The binder covers a patch of an Actinoplanes anti-sigma factor antagonist where loops meet helices. Exposed hydrophobic side chains lie there among acidic residues, small polar ones and an arginine. No binder here was made or tested; all structures and binding effects are predictions.

Target: MRIDTHLVNDGVIRLAVSGELDLGTADLLTDAVGEVLTTARPAEVIIDLAGLSLCDSTGVDALLRARADAAAQAVQLTVINPRGIVRRVLDLTGTLDRLTGVPALL

Starting 90-residue minibinder: SKEERKEKEKEVKEKLSLTFKIIQTYFEAYEENKKKGSKEYKELVKKLLKLLKRDIKNNKKLIKKYKDFGFDIEEIKKAIKKYEKVLKKN

The two are predicted to dock like this:
Amino acid sequence: MRIDTHLVNDGVIRLAVSGELDLGTADLLTDAVGEVLTTARPAEVIIDLAGLSLCDSTGVDALLRARADAAAQAVQLTVINPRGIVRRVLDLTGTLDRLTGVPALL
Amino acid sequence: SKEERKEKEKEVKEKLSLTFKIIQTYFEAYEENKKKGSKEYKELVKKLLKLLKRDIKNNKKLIKKYKDFGFDIEEIKKAIKKYEKVLKKN
Repeated sequence: MRIDTHLVNDGVIRLAVSGELDLGTADLLTDAVGEVLTTARPAEVIIDLAGLSLCDSTGVDALLRARADAAAQAVQLTVINPRGIVRRVLDLTGTLDRLTGVPALL
Repeated sequence: SKEERKEKEKEVKEKLSLTFKIIQTYFEAYEENKKKGSKEYKELVKKLLKLLKRDIKNNKKLIKKYKDFGFDIEEIKKAIKKYEKVLKKN
């Protein structure tokens, strides 16, 4: 699994995640989010899943944990671009709407 | 304590149940896409089954102690055998 960090603008950081998010890679995600939270202190973190091909139950937990870690520091964390089977897994686990976090009703 | 053990049992049941639902989703995707992309889904299902079997083994003492928990686990074990049989045939 690979994580690329992009500064979108002042206060917004995007983490582009590619490969597989599972037991072997979950800590890589939560550690990357923790580093961004402590070093950049953004208002918002975006986790971009466009390149993610697999997400298991450990991967779902890692995304939820990353969101909770950000929320503890008053940072909004949202997930974007879940595709195909990964999107279906997030929907099945009841986490898709919570993780994509932006009310469609804006 | 008994309360710690109950909480651990609940966590194990929820994790196994969730993991099993995810594997079912990947297996259905494999079945739906046998022509297109099926090799990728087959390998993902195999990987997830290996992880699920490891989790069952790691929690064997806890699972065996609680009979109601065992009912759920036997259904999961039966499905694993079914999925492995189908994956073997291609």

The binder's first helix runs across the target's Ser57, Ile85, Arg88, Val89, Leu92 and Thr93, while its second reaches Glu20, Asp22, Leu54 and Asp56. Every mutation is in the binder, and each mutant is compared with the parent sequence, the best design so far.

## T19D/Y41V/L51M

This trio seems to hurt predicted binding badly. In the parent, Thr19 hydrogen-bonds to the target's Ser57, Tyr41 rests on its Ile85, and Leu51 grazes its Leu23 and Asp56. The mutant has no reliable pose, so no single change can be blamed. The parent stays.

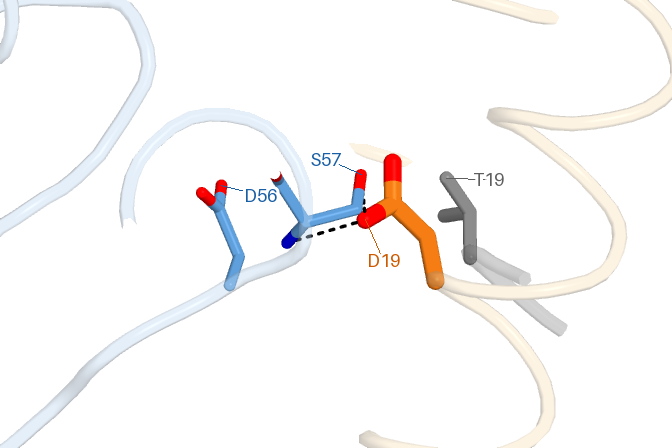
T19D beside the target's Asp56 and Ser57, with the old side chain gray, the new one orange and target residues blue. Here and below, any dashes link polar atoms that lie close in one sampled model; some don't hold up in repeat predictions, and the text doesn't count them.

## S17D/T25I/L51V

Bearing these substitutions, the binder is predicted to bind more strongly. Thr25 leaned on the target's Arg88, whereas Ile25 settles onto Val89 and Leu92, a plausible match of hydrophobic surfaces. Neither Asp17 nor Val51 makes steady contact, and the binder's Thr19 hydrogen bond and two salt bridges disappear. Ile25 is the tempting explanation, but it isn't isolated. All three carry forward.

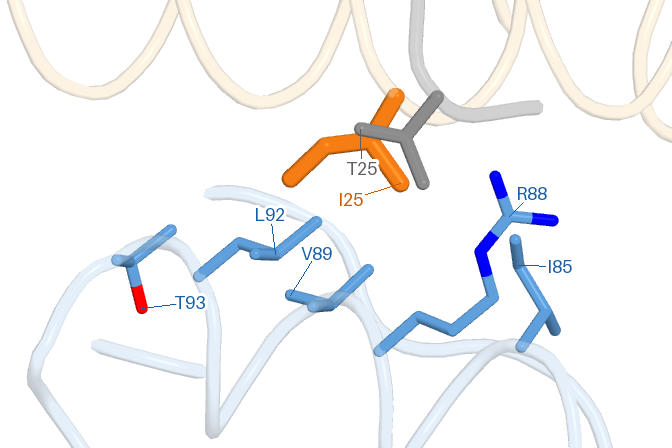
T25I with the target's Arg88, Val89 and Leu92.

## I22V

The short version for I22V: better predicted binding. Valine, one carbon smaller, keeps the contacts with the target's Asp56 and Ser57 but gives up Val89. Meanwhile the binder's Ile25 and Glu28 both engage the target's Arg88, so trimming this side chain may let the first helix seat better. Val22 joins the parent sequence.

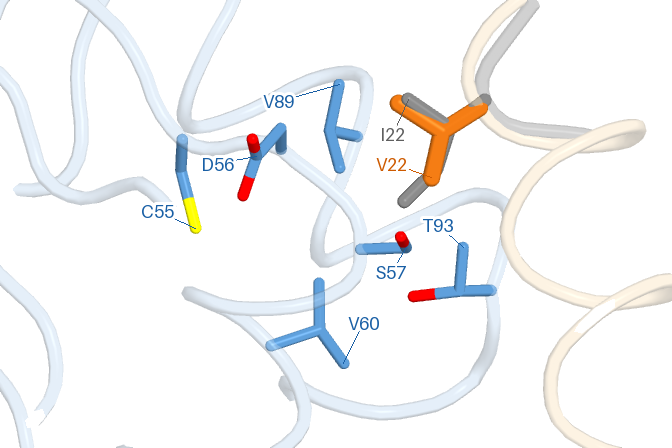
I22V with the target's Asp56, Ser57 and Val89.

## V22I/E28H

This pair seems to hurt binding in the prediction. Isoleucine reaches the target's Val89 again, while His28 replaces Glu28's salt bridge to the target's Arg88 with no lasting contact. The result agrees with the preference for valine, though the lost charge pair may contribute too. Both are dropped.

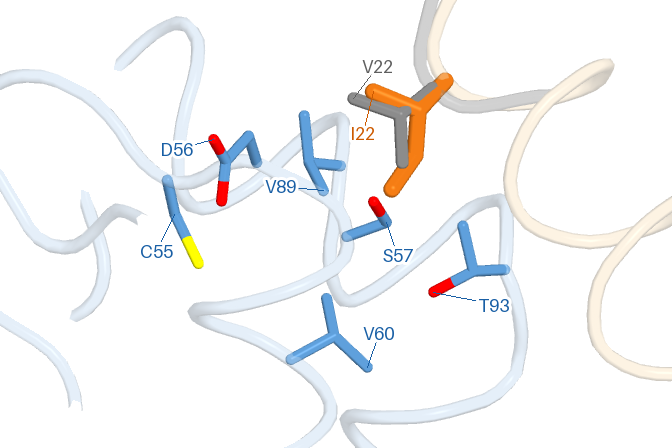
V22I with the target's Asp56, Ser57 and Val89.

## Y41G/K82E

With these substitutions, the binder is expected to bind less strongly. Glycine removes the ring that lay against the target's Ile85, and it also tends to destabilize helices. Position 82, on the binder's third helix, stays off the target either way. That makes Y41G the likelier cause, and neither is kept.

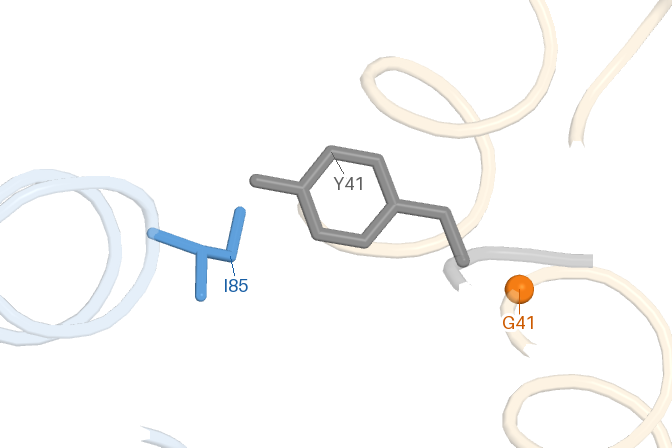
Y41G with the target's Ile85.

## I25A

In short, I25A gives much worse predicted binding. Alanine still touches the target's Val89 and Leu92 but no longer reaches Arg88. A lone methyl group probably covers too little of this surface, and new contacts from the binder's Leu18 and Val22 don't compensate. Ile25 stays.

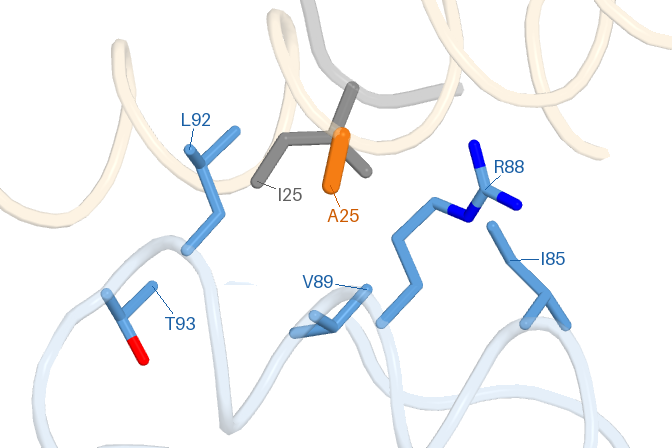
I25A with the target's Arg88, Val89 and Leu92.

## L44K

L44K looks very damaging to modelled binding. Leu44, on the second helix, sits against the target's Leu54, while lysine only brushes Glu20, Ser53 and Leu54. It may place a charge beside a hydrophobic surface without finding a firm partner. The parent is unchanged.

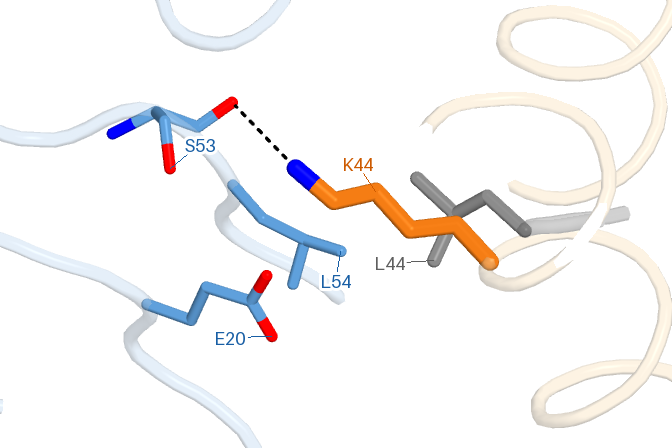
L44K with the target's Glu20, Ser53 and Leu54.

## Y26Q

Carrying Y26Q, the binder is predicted to bind far less strongly. Tyr26 does two jobs, laying its ring on the target's Ile85 and Val89 and hydrogen-bonding to the backbone of Cys55. Glutamine can form hydrogen bonds but lacks that broad, rigid face, which may be why no convincing pose emerges. Tyr26 stays.

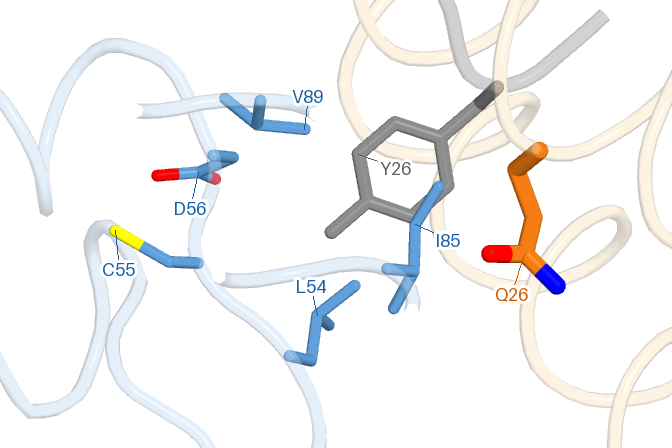
Y26Q with the target's Cys55, Ile85 and Val89.

## L44S

The verdict on L44S: likely no change in computed binding. Serine loses the contact with the target's Leu54, while the binder's Val22 picks up Val89. Leucine's packing therefore looks dispensable, suggesting that lysine's trouble came from its charge or length. The parent keeps Leu44.

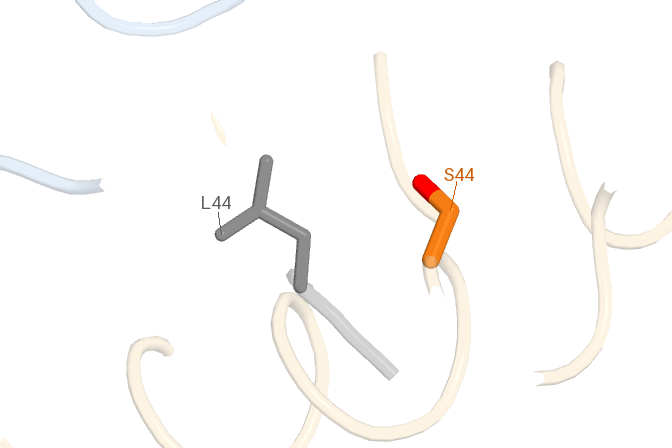
L44S, with the old binder laid onto the new pose and no target residue near enough to draw.

## I25Q/E32L

This pair seems to cut predicted binding sharply. It puts a polar amide where Ile25 covered the target's Arg88, Val89 and Leu92, and removes the acid that paired binder position 32 with Arg88. With no dependable pose, the two effects can't be separated. Both are discarded.

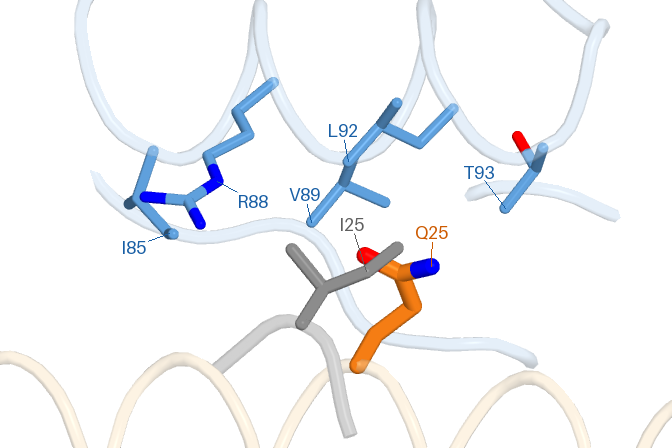
I25Q, laid onto the earlier design's pose, with the target's Arg88, Val89 and Leu92.

## L48Y/N58R

With this pair, the binder is expected to bind more strongly. Leu48 only skimmed the target's Asp56, but tyrosine spreads over Leu54 and Ile85. The binder's Asn58 had no steady partner, whereas arginine hydrogen-bonds to the target's Ser57, backbone included, and forms a salt bridge with Asp61. Either could drive the gain, and both enter the parent sequence.

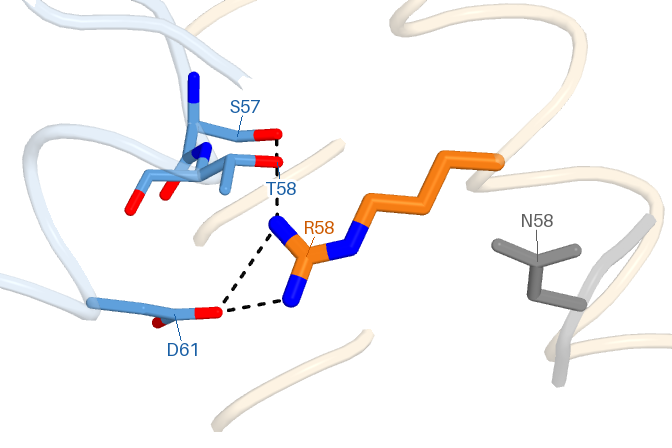
N58R, with the old binder laid onto the new pose, beside the target's Ser57, Thr58 and Asp61.

## E28W/R58N

The short version here: far worse predicted binding. The binder gives up charged partners at both ends of the site, Glu28 for the target's Arg88 and Arg58 for its Asp61. No trustworthy pose remains. Earlier parents managed with Asn58, so the bulky tryptophan or the combination is suspect. Neither is kept.

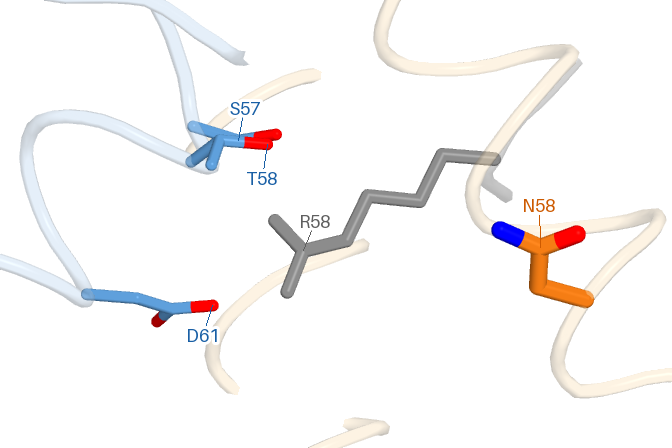
R58N, laid onto the earlier design's pose, with the target's Ser57, Thr58 and Asp61.

## I25K

I25K seems not to matter for predicted binding. Lysine touches the same target residues as isoleucine, Arg88, Val89 and Leu92, despite bringing a positive charge close to the arginine. Its long hydrocarbon stem may stand in for isoleucine's packing. With no gain, Ile25 remains.

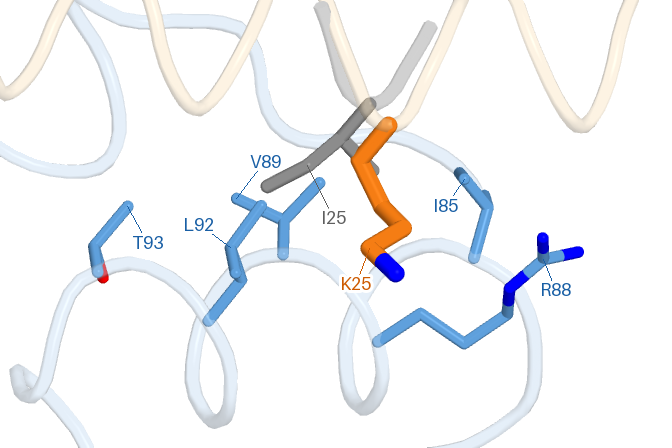
I25K with the target's Arg88, Val89 and Leu92.

## I25L

Bearing I25L, the binder is predicted to bind much less strongly. Leucine is isoleucine's isomer, yet the parent's packing on the target's Arg88, Val89 and Leu92 gives way to an uncertain pose. Hydrophobicity alone can't explain that. Perhaps a branch one carbon farther out fits poorly where isoleucine and flexible, unbranched lysine are accommodated. The parent stands.

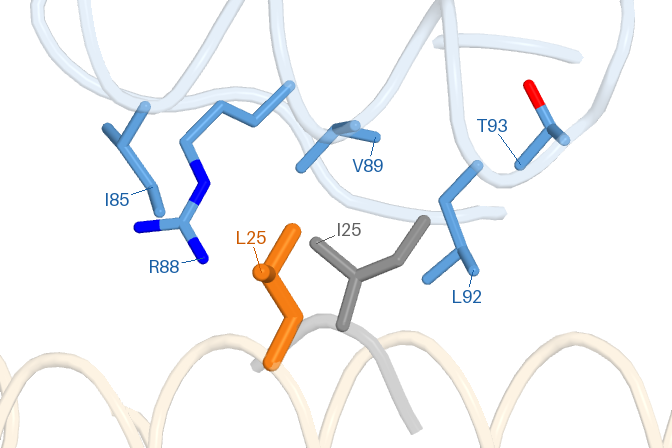
I25L with the target's Arg88, Val89 and Leu92.

## N59L

For N59L, the computed outcome is better binding. Neither residue at binder position 59 holds a contact with the target, although the binder's Lys15 gains a salt bridge to the target's Asp61. Leucine favors helices more than asparagine and might steady the fold, but the contacts offer no direct explanation. Leu59 carries forward.

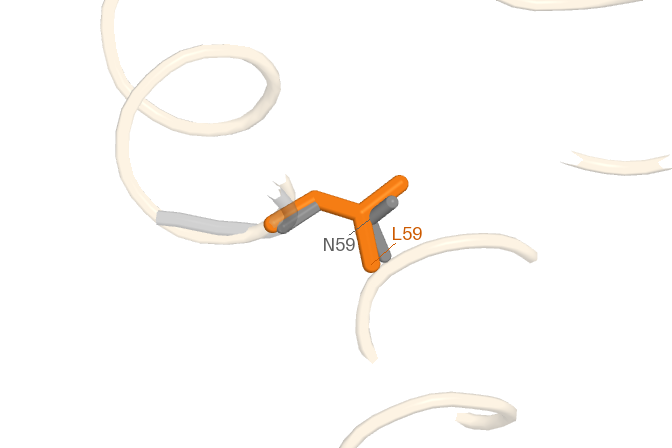
N59L, with no target residue close enough to draw.

## E28L/Y48I/R58W

This trio seems to hurt modelled binding. Leu28 cannot form a salt bridge with the target's Arg88, and Ile48 loses tyrosine's hold on Leu54 and Ile85. Trp58 rests on the target's Thr58 in place of arginine's polar bonds to Ser57 and Asp61. Each loss could contribute, and none of the three is kept.

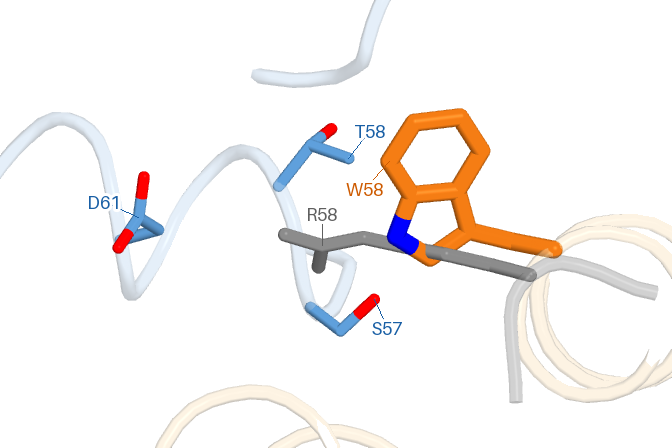
R58W with the target's Ser57, Thr58 and Asp61.

## What the target wants

The best design carries S17D/I22V/T25I/N58R/N59L together with L48Y/L51V, and is predicted to bind far better than the start, with a confidently modelled interface.

Final sequence: SKEERKEKEKEVKEKLDLTFKVIQIYFEAYEENKKKGSKEYKELVKKYLKVLKRDIKRLKKLIKKYKDFGFDIEEIKKAIKKYEKVLKKN

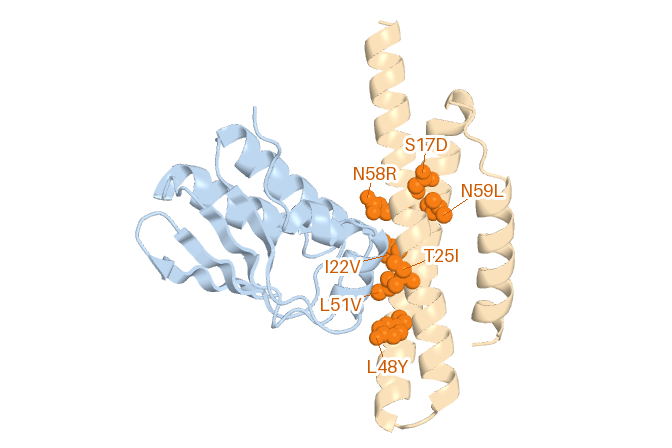
The final complex, with the target pale blue, the binder pale orange and side chains that differ from the start as orange spheres.

The predictions favor a closely fitted hydrophobic center. The binder's Tyr26 covers the target's Leu54, Ile85 and Val89 while bonding to the Cys55 backbone. Binder position 22 prefers valine to isoleucine against the target's Asp56 and Ser57. Position 25 suits isoleucine, or lysine, over the target's Arg88, Val89 and Leu92. Tyrosines at binder positions 41 and 48 also look useful, though neither was changed alone.

Around that center, the predictions favor complementary charges, on evidence mostly from combined mutations. The binder's Glu28 and Glu32 meet the target's Arg88. Its Lys15 and Arg58 pair with the target's Asp61, its Lys47 with Glu20, and its Arg54 with Asp22 and Asp56. Away from the interface, leucine is favored over asparagine at binder position 59.

The changes to avoid in the binder, by these predictions, are alanine or leucine at 25, glutamine at 26 and lysine at 44, where serine is tolerated. Swapping the charged residues at 28, 32 or 58 for uncharged ones also looks risky.